# Designing a minibinder for a bacterial DUF86 domain-containing protein

A phenylalanine on one of the target's helices sits in the middle of this site, with other greasy side chains beside it and acidic ones around them. The target is a bacterial DUF86 domain-containing protein, possibly a single domain of it, and the binder has 84 residues.

Target: MFDISSTDRATEFFIFDIYIAVLKIKHTASKFNSTQELFHSYTDWDSVIREFEIIGKANKYLPRDNLFEKDKTKVVDFRNYITHAYFGIDPDRVWNIINNNLDEILDSVIKLIENIDSDLKHELIDSFIEDNKYLDFVVKELEKLKR

Starting binder: GNEEEAERMLEELERALREAVRNPKFPENLEEQLRFAIAFGREMLREIEEEGSEDEEEEYRDLFQRLRRIRRIIMRVAKRAASQ

This is the structural model for those sequences.
Amino acid sequence: MFDISSTDRATEFFIFDIYIAVLKIKHTASKFNSTQELFHSYTDWDSVIREFEIIGKANKYLPRDNLFEKDKTKVVDFRNYITHAYFGIDPDRVWNIINNNLDEILDSVIKLIENIDSDLKHELIDSFIEDNKYLDFVVKELEKLKR
Amino acid sequence: GNEEEAERMLEELERALREAVRNPKFPENLEEQLRFAIAFGREMLREIEEEGSEDEEEEYRDLFQRLRRIRRIIMRVAKRAASQ
Repeated sequence: MFDISSTDRATEFFIFDIYIAVLKIKHTASKFNSTQELFHSYTDWDSVIREFEIIGKANKYLPRDNLFEKDKTKVVDFRNYITHAYFGIDPDRVWNIINNNLDEILDSVIKLIENIDSDLKHELIDSFIEDNKYLDFVVKELEKLKR
Repeated sequence: GNEEEAERMLEELERALREAVRNPKFPENLEEQLRFAIAFGREMLREIEEEGSEDEEEEYRDLFQRLRRIRRIIMRVAKRAASQ
């Protein structure tokens, strides 16, 4: 757990990592109708796993009490699972998290983004659009946040 | 190596922000938020060094990307303030 005892605030630079990673997972998974279809598409599977790793790492730097339920968020548990998976990753667990938990995480992240200082929010959005300009579905969603 | 480069980038960011805010048209709300962002960068560096992660190279690459984003924002806002 990251301990910054002199400060207890979320950093706005990590919230967007989670937002974009969730968008990428949802986009990739939308092509499939079952665990097995996703798992057997190894490039899509690898992409989803990498994005979950990004979510887990970014969440490490958020305030302890703000984004997810600390004791019940499956994303935090899933990050620990992925980073220490000595026996392989269970594809059904990944599929379950995608279909049953990502929307709640997305809603929570959007609320945190909306609470960012408006000037900083727009600068961050522009920076992430620049970095992701070849991903139309990401840019489209980021543009919606500027409104 | 990576530790020295990260420290150099953080010092550069602190100096760049200090110079940028000498212009009174630099937005005060952005100054505060960018100071917090730089402080988080320092905490990230401390955490990388204390934990000794097996993925140390990846953690430094992530830190550098975030520091470059902060620099980009400082420079863009400073340029805009200077042109007013």

The binder's second and third helices lie across that phenylalanine, the target's Phe13. All structures and binding effects here are computed, not measured. Each round makes one mutation in the parent, the best binder so far.

## Round 1: aspartate 55 to tyrosine

Problem: What does mutating aspartate 55 to tyrosine do in a binder loop?

Solution: Predicted binding stays about the same. Neither side chain makes steady contact with the target. Binder Arg69 loses its hydrogen bond to target Ser127, and binder Ile73 leaves target Phe13, at no evident cost. The parent stays.

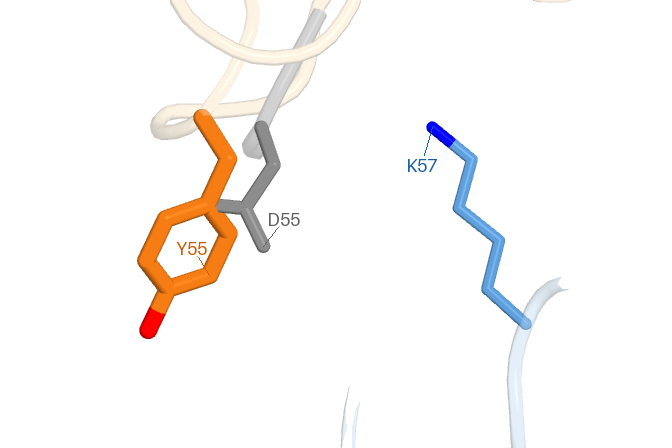
Aspartate 55 to tyrosine with target Lys57, showing the old side chain in gray, the new in orange and the target in blue. Each close-up shows one of several predicted models, with close polar atoms joined by dashes; the description keeps to bonds found in a majority of the models.

## Round 2: phenylalanine 40 to tyrosine

Problem: How does the second helix respond to mutating phenylalanine 40 to tyrosine?

Solution: The mutation is predicted to impair binding and is dropped. Phe40 rests against the target's Phe2, Ile4, Ala10 and Thr11. Tyrosine keeps only Ile4 and adds Phe14, perhaps because a hydroxyl on the ring's tip fits poorly in this largely nonpolar spot.

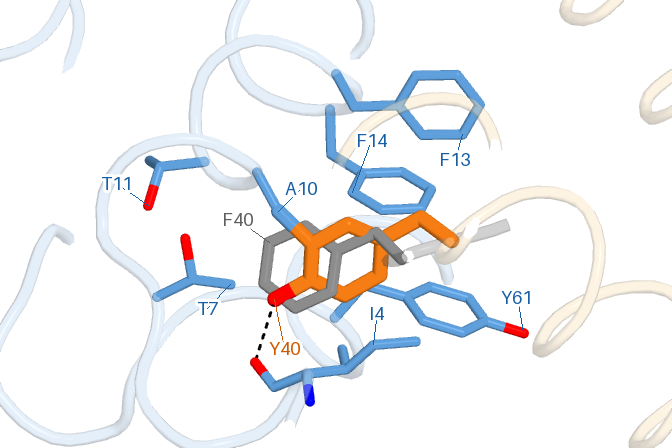
Phenylalanine 40 to tyrosine, with target Ile4, Ala10, Thr11 and Phe14.

## Round 3: isoleucine 73 to leucine

Problem: What follows from mutating isoleucine 73 to leucine in the third helix?

Solution: This swap is predicted to impair binding severely, so Ile73 stays. Both isomers touch target Phe13 and Glu123, but leucine misses Leu124. Binder Arg72 also loses contact with target Glu130 and the Ser127 backbone. Moving the side chain's branch point may shift how the helix sits.

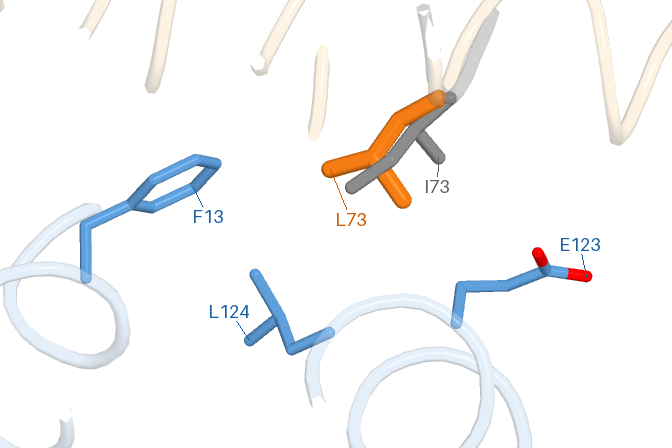
Isoleucine 73 to leucine, with target Phe13, Glu123 and Leu124.

## Round 4: arginine 76 to leucine

Problem: One turn further along, what comes of mutating arginine 76 to leucine?

Solution: Leucine is predicted to impair binding greatly and is rejected. Arg76 forms salt bridges with target Glu123 and Glu130, which a neutral side chain cannot do. Lost charge pairing is a plausible cause, though the mutant cannot be placed reliably on the target.

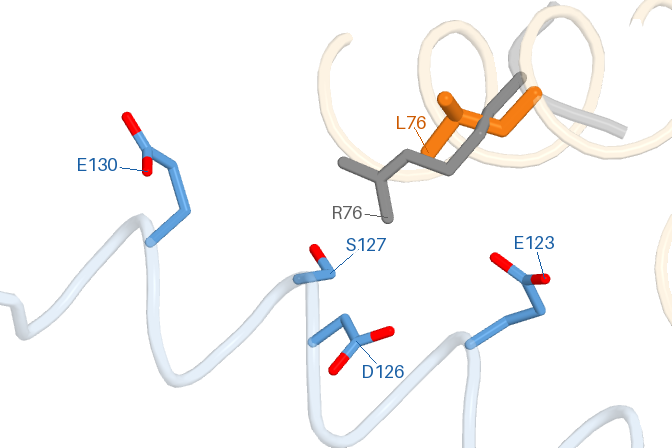
Arginine 76 to leucine, with target Glu123 and Glu130.

## Round 5: glutamine 33 to phenylalanine

Problem: How does the binder fare on mutating glutamine 33 to phenylalanine in the second helix?

Solution: Phenylalanine is predicted to improve binding, and this design becomes the parent. Gln33 touches only target Leu120. The ring keeps that contact and reaches target Arg9, Ala10, Glu12, Phe13 and Leu124, probably burying greasy surface that glutamine leaves uncovered.

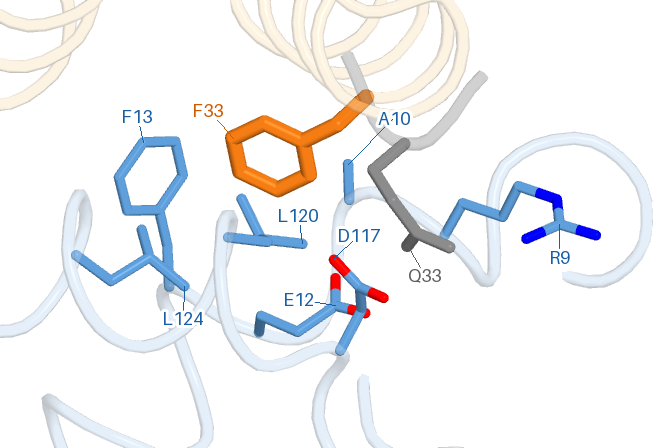
Glutamine 33 to phenylalanine, with target Ala10, Phe13, Leu120 and Leu124.

## Round 6: arginine 72 to leucine

Problem: What is the effect of mutating arginine 72 to leucine in the third helix?

Solution: It is predicted to impair binding, so the parent stands. Arg72 hydrogen-bonds to the side chain and backbone of target Ser127, lies against Glu130 and forms a salt bridge with Asp131. Leucine only grazes Glu130, apparently lacking the reach and polarity for this edge.

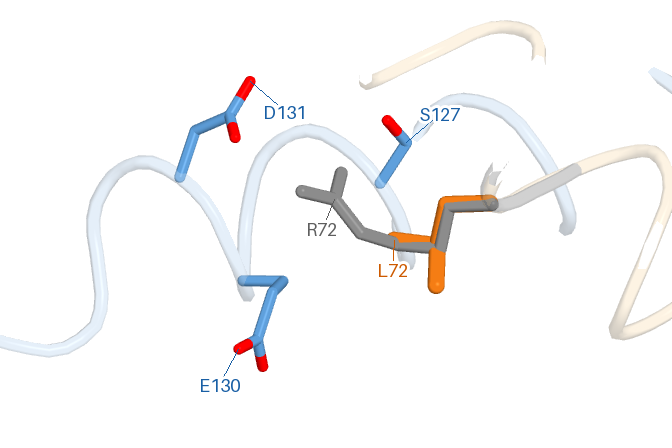
Arginine 72 to leucine, with target Ser127, Glu130 and Asp131.

## Round 7: arginine 66 to lysine

Problem: In the same helix, what happens on mutating arginine 66 to lysine?

Solution: Lysine is predicted to impair binding and is not kept. Both residues touch target Phe14 and pair with Asp17, and binder Asp62 even gains a salt bridge to target Arg50. The contacts do not explain the loss.

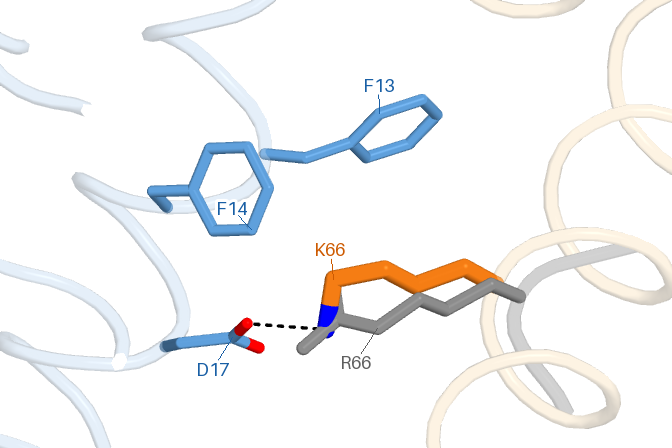
Arginine 66 to lysine, with target Phe14 and Asp17.

## Round 8: isoleucine 70 to lysine

Problem: What does mutating isoleucine 70 to lysine do midway along the third helix?

Solution: The mutation is predicted to impair binding sharply and is discarded. Ile70 sits against target Phe13, while the mutant has no dependable binding arrangement. Burying a charge in place of a hydrocarbon is probably costly.

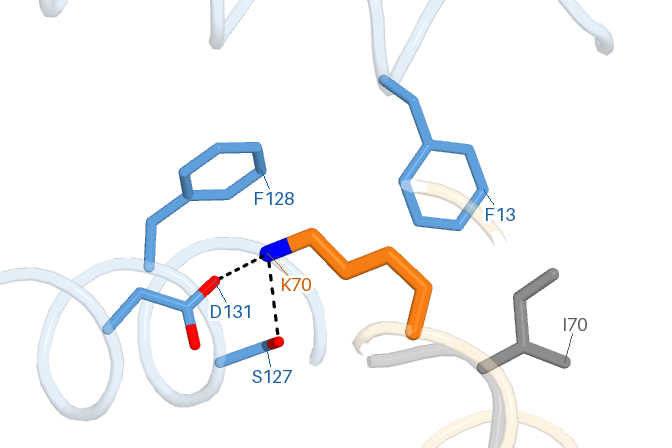
Isoleucine 70 to lysine, with target Phe13 and Phe128.

## Round 9: asparagine 29 to tyrosine

Problem: Early in the second helix, what results from mutating asparagine 29 to tyrosine?

Solution: Predicted binding hardly moves, and the parent is retained. Asparagine's hydrogen bond to target Asp117 gives way to ring contacts with Asp119 and Leu120, while binder Leu30 shifts from target Leu120 to Glu123. Gains and losses may cancel.

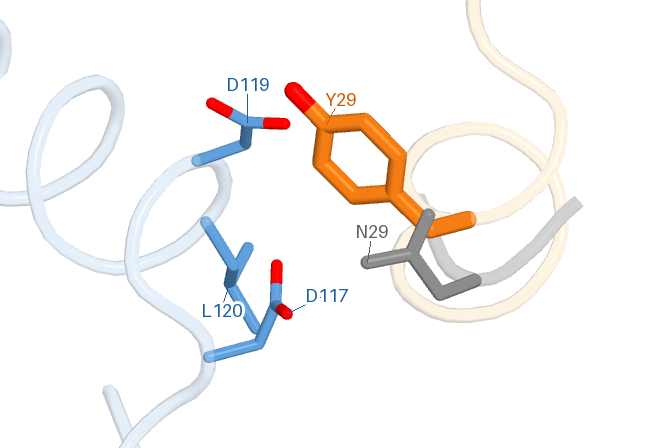
Asparagine 29 to tyrosine, with target Asp117, Asp119 and Leu120.

## Round 10: phenylalanine 33 to isoleucine

Problem: How does mutating phenylalanine 33 to isoleucine compare with the parent?

Solution: Isoleucine is predicted to impair binding, so Phe33 remains. Of the ring's contacts, from target Arg9 across to Leu124, only Leu120 survives, as with the original glutamine. Being greasy seems insufficient without the ring's breadth.

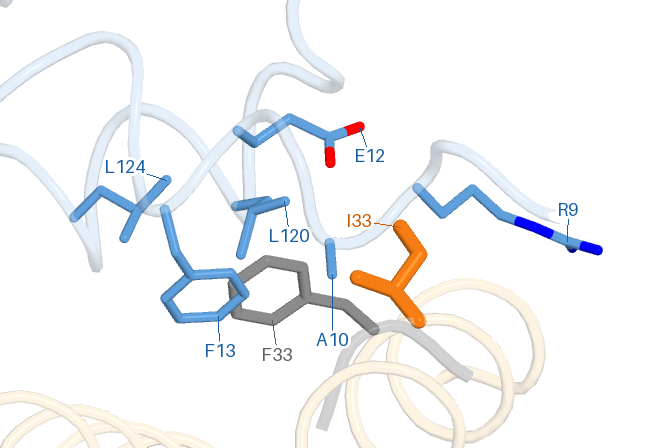
Phenylalanine 33 to isoleucine, with target Phe13, Leu120 and Leu124.

## Round 11: arginine 69 to tryptophan

Problem: What does the third helix make of mutating arginine 69 to tryptophan?

Solution: Tryptophan is predicted to impair binding heavily and is set aside. It keeps arginine's contacts with target Phe13, Ser127 and Phe128 and adds Leu124, but loses the Asp131 salt bridge. Binder Arg72 also loses its hydrogen bonds to target Ser127. The extra packing apparently cannot repay these polar losses.

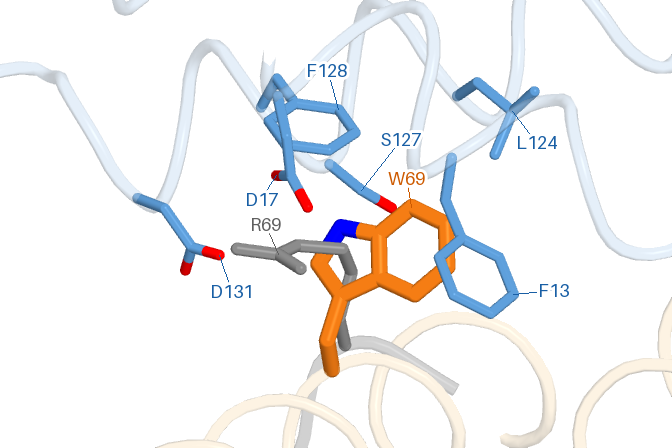
Arginine 69 to tryptophan, with target Phe13, Ser127, Phe128 and Asp131.

## Round 12: leucine 30 to lysine

Problem: What is the result of mutating leucine 30 to lysine in the second helix?

Solution: The change is predicted to impair binding, and Leu30 stays. Lysine gives up target Leu120 for salt bridges with Asp119 and Glu123. Water competes for such charge pairs, so they may be worth less than the nonpolar contact.

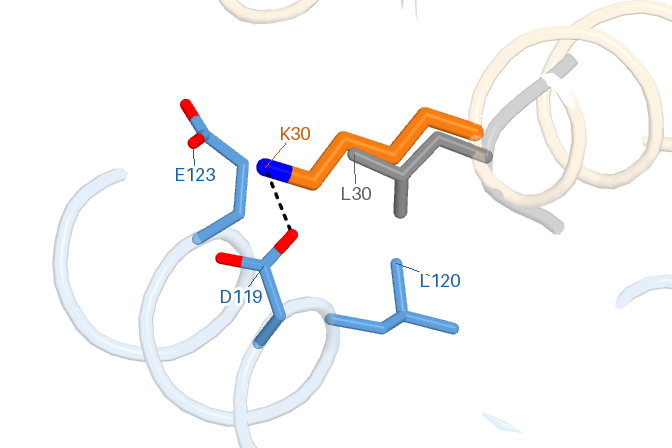
Leucine 30 to lysine, with target Asp119, Leu120 and Glu123.

## Round 13: isoleucine 73 to tyrosine

Problem: Where does mutating isoleucine 73 to tyrosine leave the binder?

Solution: Tyrosine is predicted to impair binding by a wide margin and is rejected. In this parent, Ile73 touches target Phe13 and Ser127, and the ring adds Glu123 and Leu124. However, binder Arg66 and Arg69 lose their salt bridges to target Asp17 and Asp131, suggesting that the bulk displaces the helix.

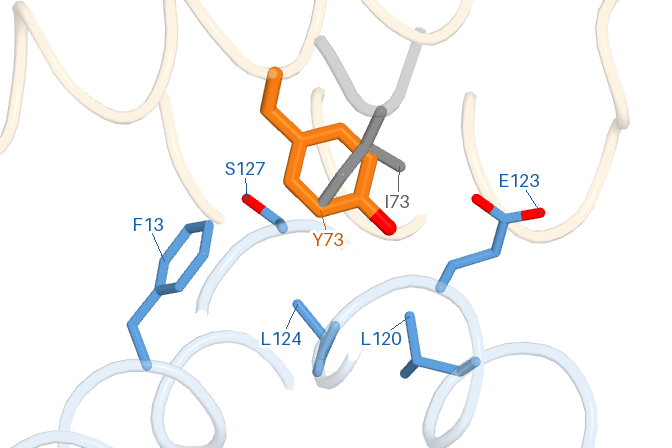
Isoleucine 73 to tyrosine, with target Phe13, Glu123, Leu124 and Ser127.

## Round 14: isoleucine 73 to leucine

Problem: With binder Phe33 now present, what comes of mutating isoleucine 73 to leucine?

Solution: Leucine is again predicted to impair binding, though less severely, and the parent holds. It trades target Phe13 and Ser127 for Glu123, and binder Arg72 loses its bond to the target's Ser127 backbone. Together, the mutations here suggest that isoleucine's particular shape matters.

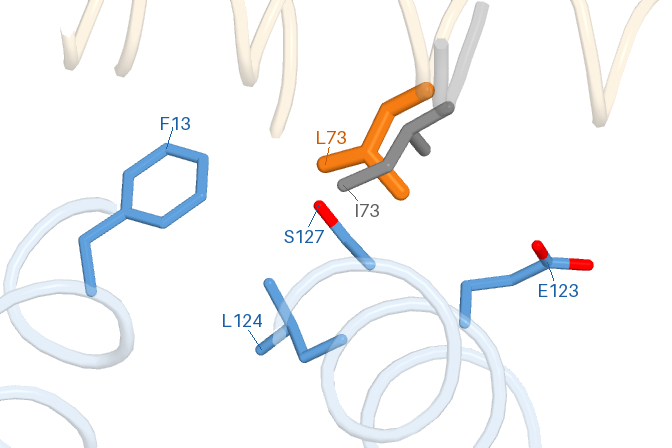
Isoleucine 73 to leucine, with target Phe13, Glu123 and Ser127.

## Round 15: phenylalanine 40 to threonine

Problem: What happens in the second helix on mutating phenylalanine 40 to threonine?

Solution: Threonine is predicted to improve binding and is carried forward. In this parent, Phe40 touches target Phe2, Ala10 and Tyr61. Threonine instead hydrogen-bonds to the Ala10 backbone and touches Phe14, while binder Glu43 gains a salt bridge to target Arg9 and binder Met44 meets target Tyr61. Tyrosine also offers a hydroxyl and reaches Phe14, so the advantage probably lies in a short side chain that holds its hydroxyl near the target's backbone.

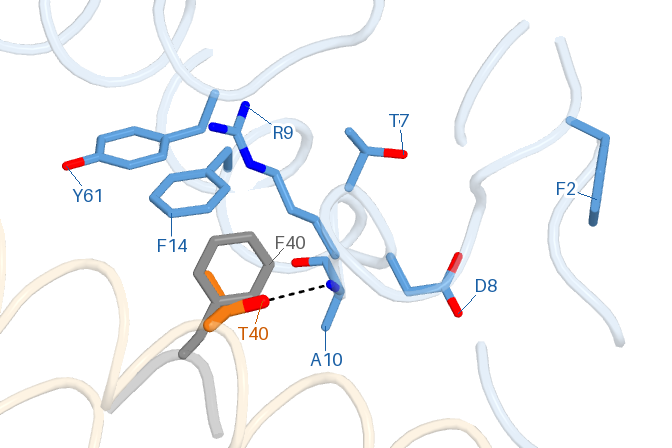
Phenylalanine 40 to threonine, with target Phe2, Ala10, Phe14 and Tyr61.

## Round 16: phenylalanine 36 to arginine

Problem: One turn earlier, how does mutating phenylalanine 36 to arginine turn out?

Solution: Arginine is predicted to improve binding and joins the parent. Phe36 touches Asp8 and Ala10 in a target loop. Arginine lies along Asp8 and Arg9, hydrogen-bonds to the Arg9 backbone and pairs with Glu12, likely suiting this polar stretch better than a ring. Elsewhere, binder Asp62 gains a salt bridge to target Lys57, and binder Arg72 loses its bond to the target's Ser127 backbone.

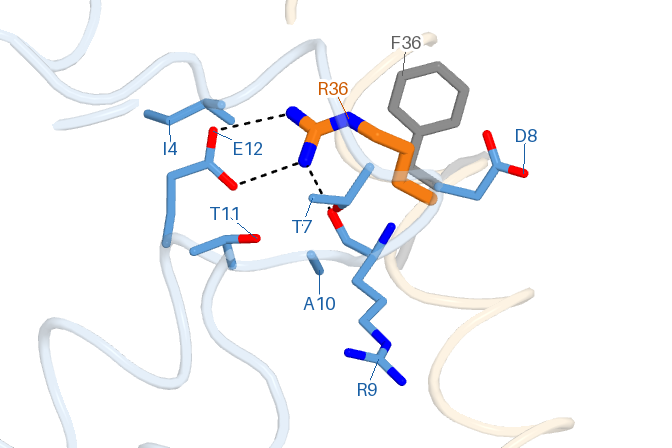
Phenylalanine 36 to arginine, with target Asp8, Arg9 and Glu12.

## What this target wants

The best design combines glutamine 33 to phenylalanine, phenylalanine 40 to threonine and phenylalanine 36 to arginine. It is predicted to bind far better than the start, with a confidently modelled interface.

Final binder: GNEEEAERMLEELERALREAVRNPKFPENLEEFLRRAIATGREMLREIEEEGSEDEEEEYRDLFQRLRRIRRIIMRVAKRAASQ

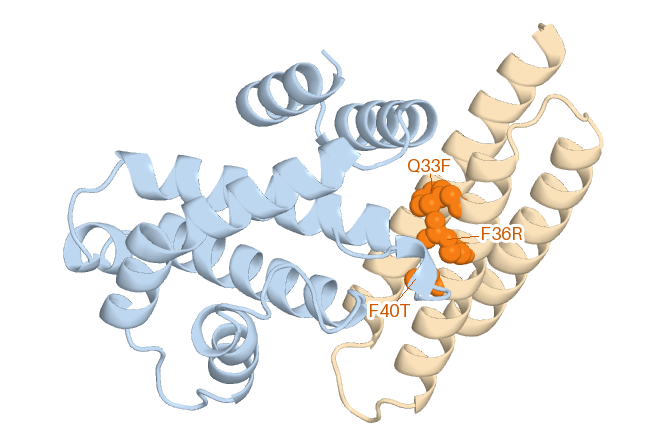
The final complex, with the target in pale blue, the binder in pale orange and side chains that differ from the start as orange spheres.

The predictions favor a closely fitted nonpolar center over target Phe13, Leu120 and Leu124: a broad ring at binder position 33, leucine at 30 and isoleucines at 70 and 73.

Around that center, they favor arginines at binder positions 66, 69, 72 and 76, facing target Asp17, Asp131, Glu130 and Glu123. Beside the target's loop from Asp8 to Ala10, they favor side chains that can bond to its backbone, a long, positive one at binder position 36 and a small hydroxyl-bearing one at 40. Binder positions 29 and 55 each accept tyrosine with little predicted effect.

The predictions argue against lysine at binder positions 30, 66 or 70, greasy replacements for Arg69, Arg72 or Arg76, isoleucine at 33, tyrosine at 40, and leucine or tyrosine at 73. Added contacts are best avoided when they cost neighboring salt bridges.